# A nanobody against an Enterobacterales resolvase

The target is a resolvase/recombinase from Enterobacterales, possibly a single domain of the protein. Its binding site combines a helical face with a neighbouring strand and loop. All structures and binding outcomes described here come from computation, not experiment.

Target sequence: MALLGYARVSTSQQKLDIQIASLKQAGVREDRIFTDKMTGKTDDREGLKKLLARAERDDTIICTKMDRLGRNTADMIKIVDNCYKKGIPLRFLDNHLSTEGIAESI

Starting nanobody: EVQLQESGGGLVQAGGSLRLSCAASGSISGYDIMGWYRQAPGKQREVVAVIKSDGITDYVDSVKGRFTISRDNAKNTVYLQMNSLKPEDTAVYYCNVIRLRGFVRREWGKGTLVTVSS

Nanobody numbering is sequential along the chain. Initially, the framework and CDR2 meet the helical face around target Thr73, Ile77 and Lys85, while CDR3 pairs its backbone with the segment from target Ser98 to Ser105.

## CDR3 and the helical face

The first variant changes CDR3 valine 104 to methionine. The valine packs against target Leu97, Thr99 and Ile102, with backbone hydrogen bonds to Ser98 and Ala103. The modelled interface improves, and the mutation is kept. Methionine retains the Thr99 contact and Ser98 bond and reaches target Val80, suggesting that a longer hydrophobic side chain fills this space better.

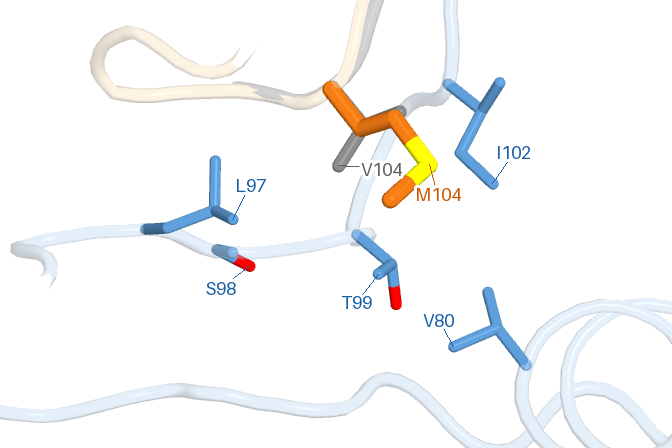
Valine 104 to methionine near target Val80, Leu97 and Thr99, with the old side chain gray, the new one orange and target residues blue. In every panel, a dashed line is a polar contact in that particular model; a bond that most other predictions lack is treated as absent in the text.

Next comes leucine 100 to isoleucine, at a CDR3 position resting on target Met66 and Leu97. This variant scores below the best design so far. Isoleucine trades Leu97 for target Phe92, and the pose shifts, breaking the backbone bond from binder Gly102 to target Ser98. Branching close to the backbone may fit poorly here.

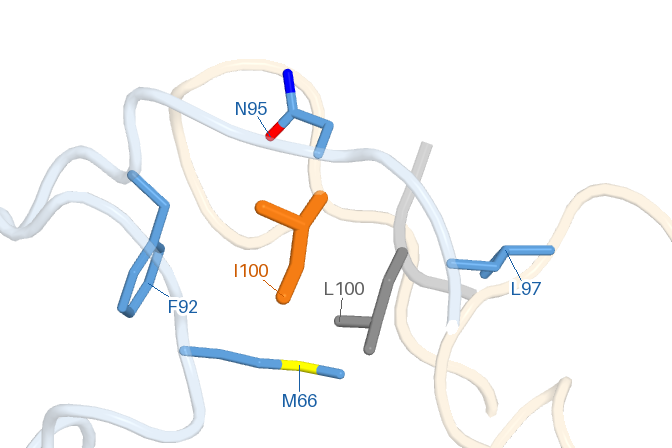
Leucine 100 to isoleucine, with target Met66, Phe92 and Leu97.

One variant pairs valine 50 to threonine with arginine 106 to lysine. In CDR2, the valine packs on target Thr73; in CDR3, the arginine forms salt bridges with target Asp81 and Glu104. Computed binding goes down sharply. Threonine hardly reaches Thr73, lysine keeps only the Asp81 bridge, and the nanobody moves. Either mutation could be responsible.

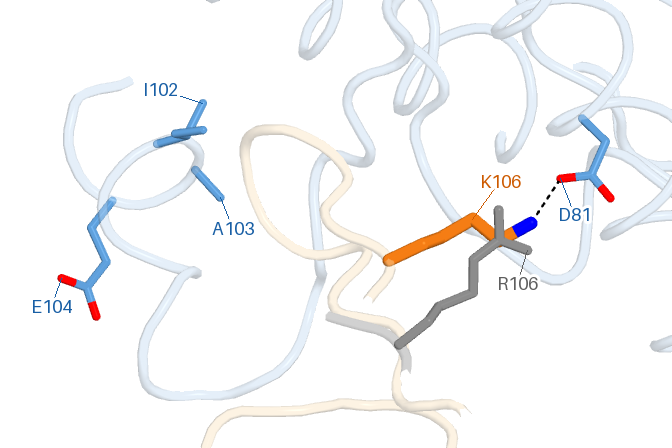
Arginine 106 to lysine, with target Asp81 and Glu104.

Another combines leucine 100 to proline with arginine 105 to histidine, replacing CDR3 residues that touch target Met66 and Leu97, and target Ala103, respectively. The pair is predicted to be deleterious. Histidine finds no stable partner, while proline contacts target Met66 and Phe92 in a shifted pose. The resemblance to the isoleucine variant hints at position 100, but the effects cannot be separated.

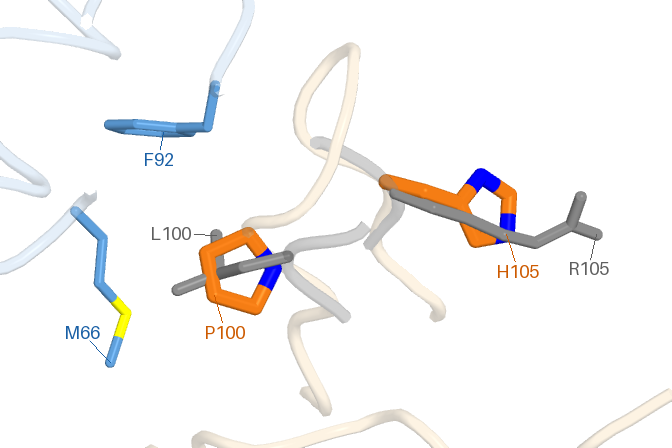
Leucine 100 to proline and arginine 105 to histidine near target Met66 and Phe92, with the old binder superimposed on the new pose.

Arginine 106 to tyrosine replaces the side chain bridging target Asp81 and Glu104. It is expected to enhance affinity and joins the methionine in the best design so far. Tyrosine hydrogen-bonds to Asp81 and packs on target Ile102 and Ile106, while framework Tyr37 also gains a bond to Asp81. A ring with a polar tip plausibly suits this mixed surface well enough to offset the lost salt bridges.

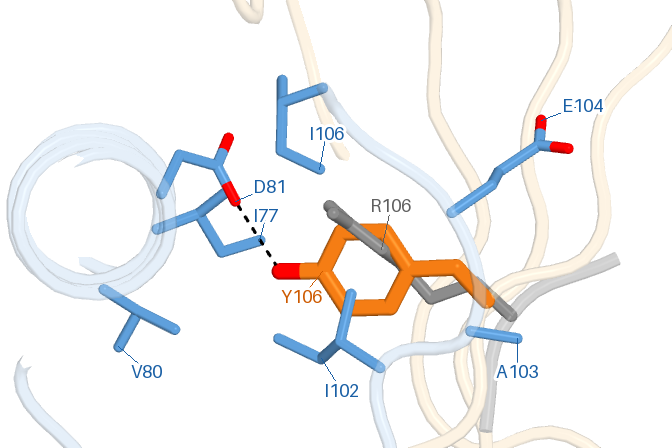
Arginine 106 to tyrosine, with target Asp81, Ile102, Glu104 and Ile106.

## The CDR3 loop and CDR1

Isoleucine 98 to proline alters a CDR3 residue that only grazes target Ile77. The modelled interface deteriorates severely, and no reliable pose emerges. So slight a contact does not explain this; proline, which restricts the backbone and lacks an amide hydrogen, may distort the loop.

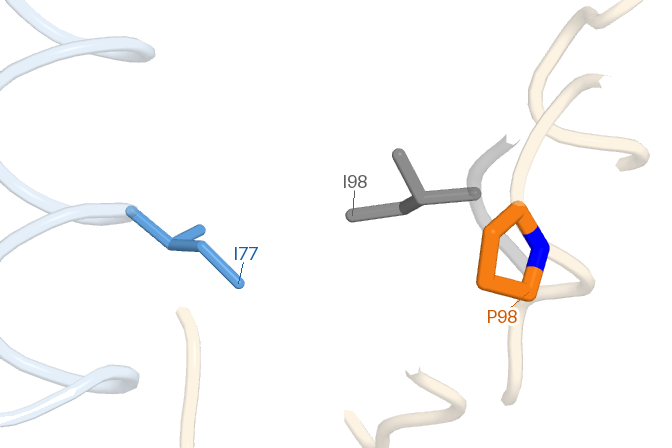
Isoleucine 98 to proline beside target Ile77, with the variant superimposed on the earlier pose.

Glycine 102 to threonine and methionine 104 to glutamine are tested together. Both original residues form backbone bonds with target Ser98, and the methionine now packs among target Met66, Val80, Leu97 and Thr99. The variant scores far below the best design so far, with no dependable placement. Burying a polar amide in a largely hydrophobic pocket could be costly, although this pair alone cannot establish the cause.

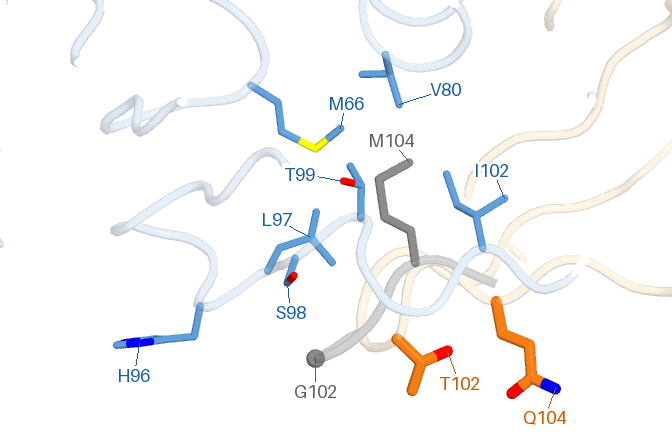
Methionine 104 to glutamine and glycine 102 to threonine, superimposed on the earlier pose near target Met66, Val80, Leu97 and Ser98.

In CDR1, isoleucine 33 to leucine changes a residue packed against target Ile77. Computed binding falls steeply, and the complex cannot be modelled with confidence. Because the two side chains are isomers, shape probably matters here, though the contacts offer no fuller explanation.

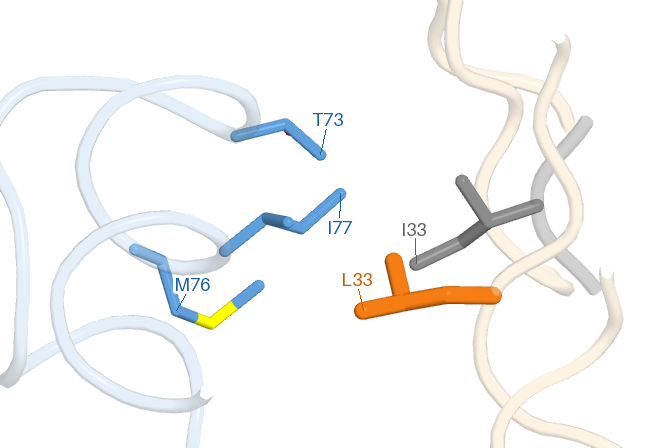
Isoleucine 33 to leucine, with target Thr73, Met76 and Ile77.

Glycine 102 to threonine is then tried alone, at the backbone link to target Ser98. It is predicted to be neutral and is not adopted. The bond survives, which points to glutamine 104 as the likely problem in the earlier pair.

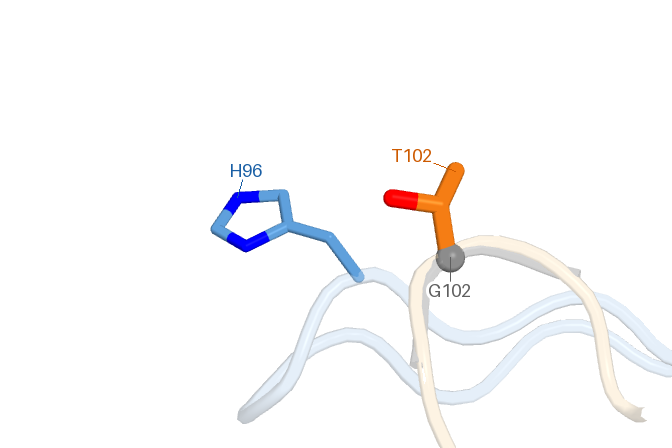
Glycine 102 to threonine beside target His96.

Leucine 100 to methionine revisits the contact with target Met66 and Leu97. Computed binding is essentially unchanged, so leucine stays. Methionine keeps both partners, presumably because its flexible chain can occupy similar space.

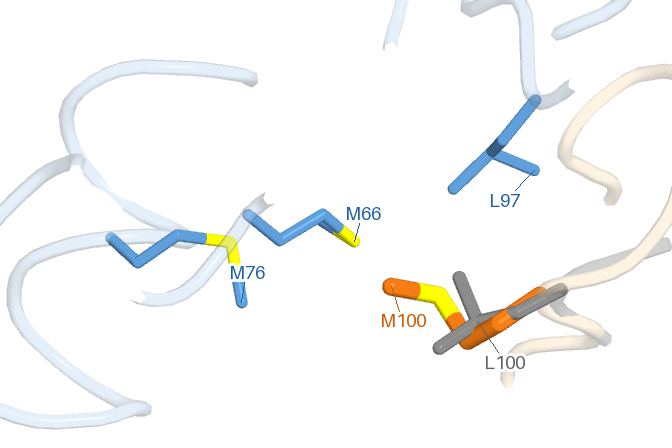
Leucine 100 to methionine, with target Met66, Met76 and Leu97.

Phenylalanine 103 to aspartate replaces a CDR3 ring lying across target Ser98, Glu100 and Gly101. The mutation is expected to reduce affinity greatly, and it yields no credible pose. Aspartate offers little packing surface and may be repelled by Glu100.

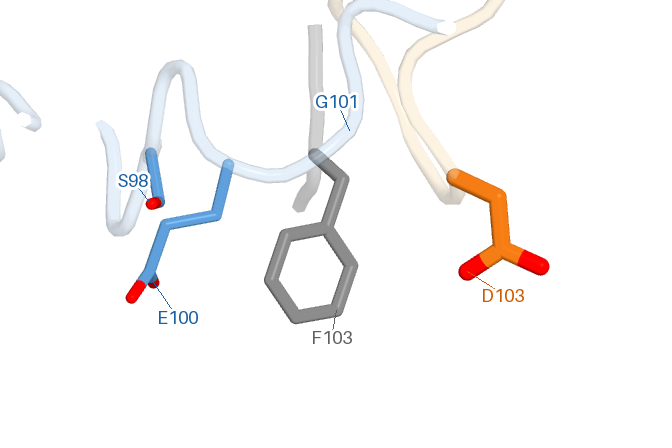
Phenylalanine 103 to aspartate, superimposed on the earlier pose near target Ser98, Glu100 and Gly101.

## CDR2 and the CDR3 strand

Aspartate 58 to asparagine arrives with glutamate 107 to threonine. The CDR2 aspartate packs on target Asn72 and Thr73 and hydrogen-bonds to the latter's backbone and side chain; the CDR3 glutamate has no persistent contact by now. This variant scores above the best design so far, and both mutations carry forward. Asparagine keeps the Asn72 contact and backbone bond, threonine stays clear of the target, and binder Ile33 gains target Thr73. Removing two negative charges may help, but neither the contacts nor this pairing settles the cause.

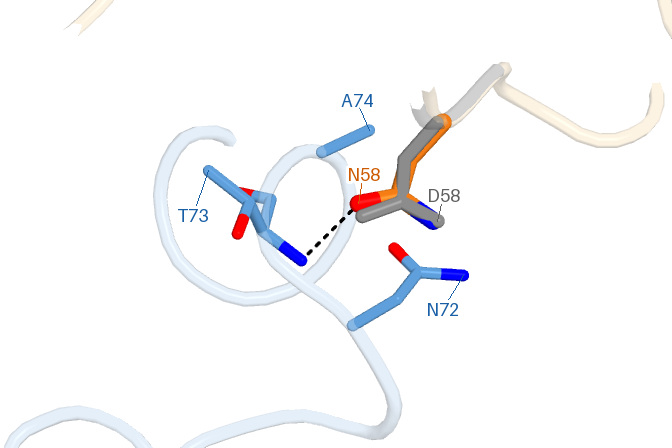
Aspartate 58 to asparagine, with target Asn72, Thr73 and Ala74.

Glycine 102 to arginine introduces a long, charged side chain where the backbone meets target Ser98. The modelled interface is about as good as before, and glycine is retained. The bond persists, as it does with threonine, suggesting that this position works mainly through its backbone.

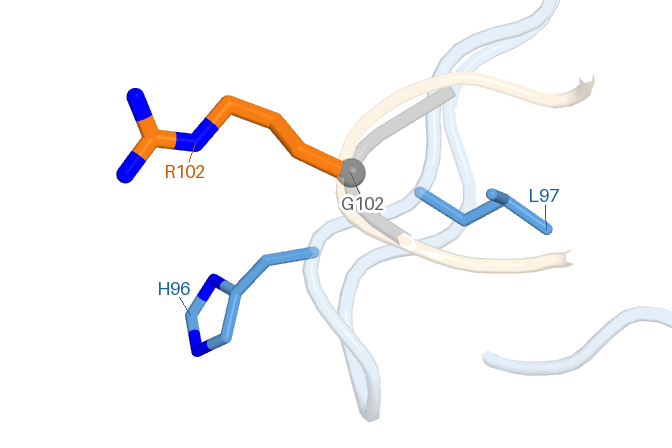
Glycine 102 to arginine, with target His96 and Leu97.

Asparagine 58 to tyrosine is combined with arginine 105 to histidine. The asparagine touches target Asn72 and bonds to the Thr73 backbone, whereas the arginine now only brushes target Gly101. The combination is predicted to be strongly deleterious. Tyrosine rests on target Ala74, histidine has no lasting contact, and the shifted pose separates binder Tyr37 from target Asp81. The bulky ring may displace CDR2, but histidine 105 appears in both this and an earlier poorer variant and could contribute.

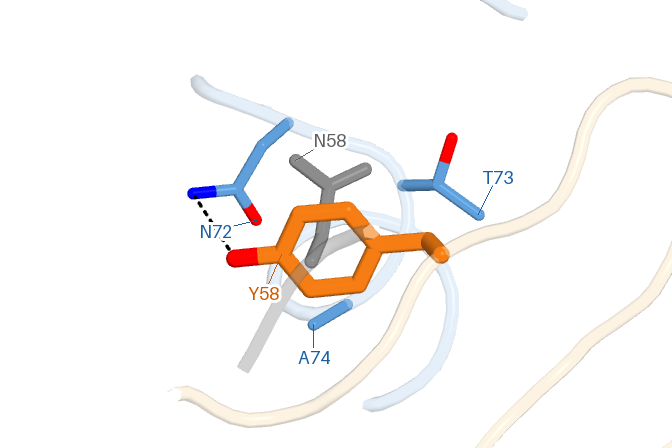
Asparagine 58 to tyrosine, with target Asn72, Thr73 and Ala74.

Leucine 100 to threonine puts a small polar residue in place of the one touching target Met66 and Leu97. Computed binding goes down markedly. Despite a new backbone bond to target Asn95, threonine loses Leu97, and binder Met104 loses target Met66. Like isoleucine, it branches near the backbone, and its polarity probably worsens the fit.

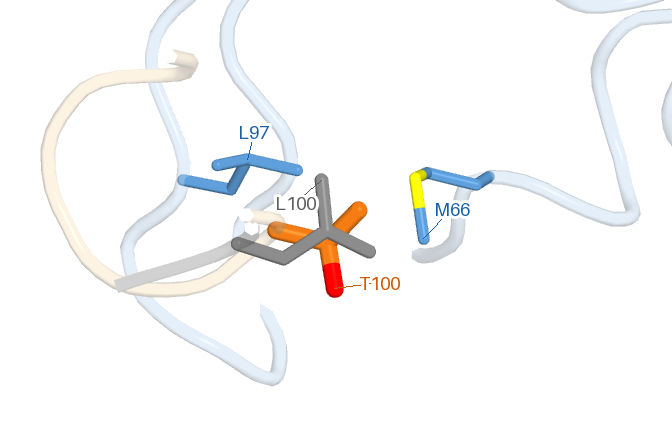
Leucine 100 to threonine, with target Met66 and Leu97.

Leucine 100 to methionine returns in the updated design, where leucine still contacts target Met66 and Leu97. It scores about level with the best design so far and is not kept. Both contacts remain, although binder Met104 loses target Met66, so the two residues appear roughly interchangeable.

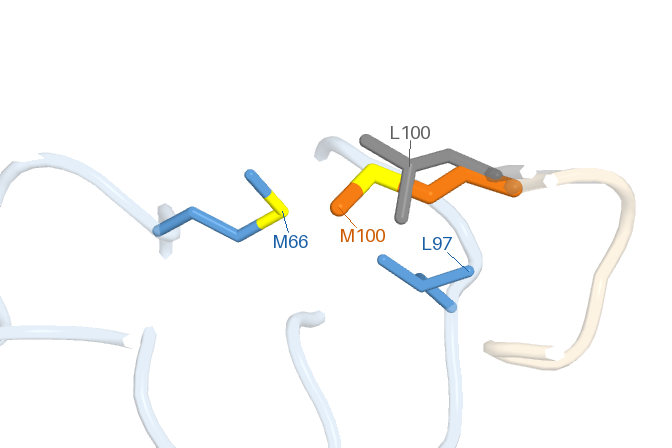
Leucine 100 to methionine, shown with target Met66 and Leu97.

## What the target asks of a binder

The best design overall carries valine 104 to methionine, arginine 106 to tyrosine, aspartate 58 to asparagine and glutamate 107 to threonine. It scores far above the starting nanobody, with a confidently predicted interface.

Final nanobody: EVQLQESGGGLVQAGGSLRLSCAASGSISGYDIMGWYRQAPGKQREVVAVIKSDGITNYVDSVKGRFTISRDNAKNTVYLQMNSLKPEDTAVYYCNVIRLRGFMRYTWGKGTLVTVSS

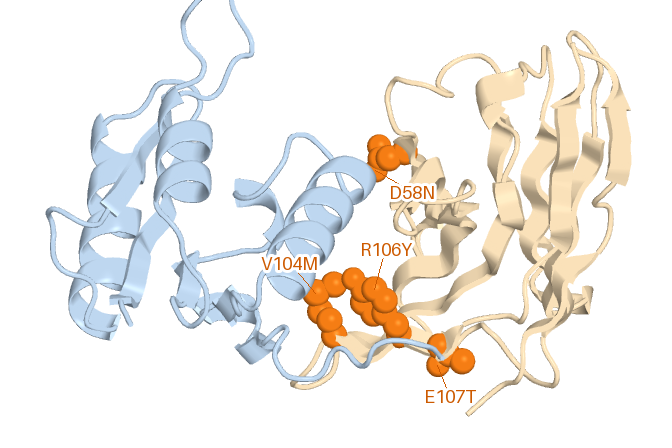
The final complex, with the target pale blue, the binder pale orange and the mutated side chains as orange spheres.

The predictions favor hydrophobic coverage of target Met66, Val80 and Leu97, supplied by binder methionine 104 and leucine or methionine at 100. Binder tyrosine 106 links target Asp81 to the nonpolar surface of Ile102, and binder phenylalanine 103 covers the region around target Glu100. Backbone pairing with target Ser98 is worth preserving, although binder position 102 tolerates threonine or arginine.

On the helical face, the models favor binder isoleucine 33 against target Thr73 and Ile77, and asparagine 58 together with threonine 107. The unmutated framework residues Tyr37 and Gln44 add hydrogen bonds to target Asp81 and Lys85.

The predictions argue against proline at binder position 98, leucine at 33, isoleucine or threonine at 100, aspartate at 103 and probably glutamine at 104. Threonine 50, tyrosine 58, proline 100, histidine 105 and lysine 106 appear only in unfavorable pairs, so their individual effects remain uncertain.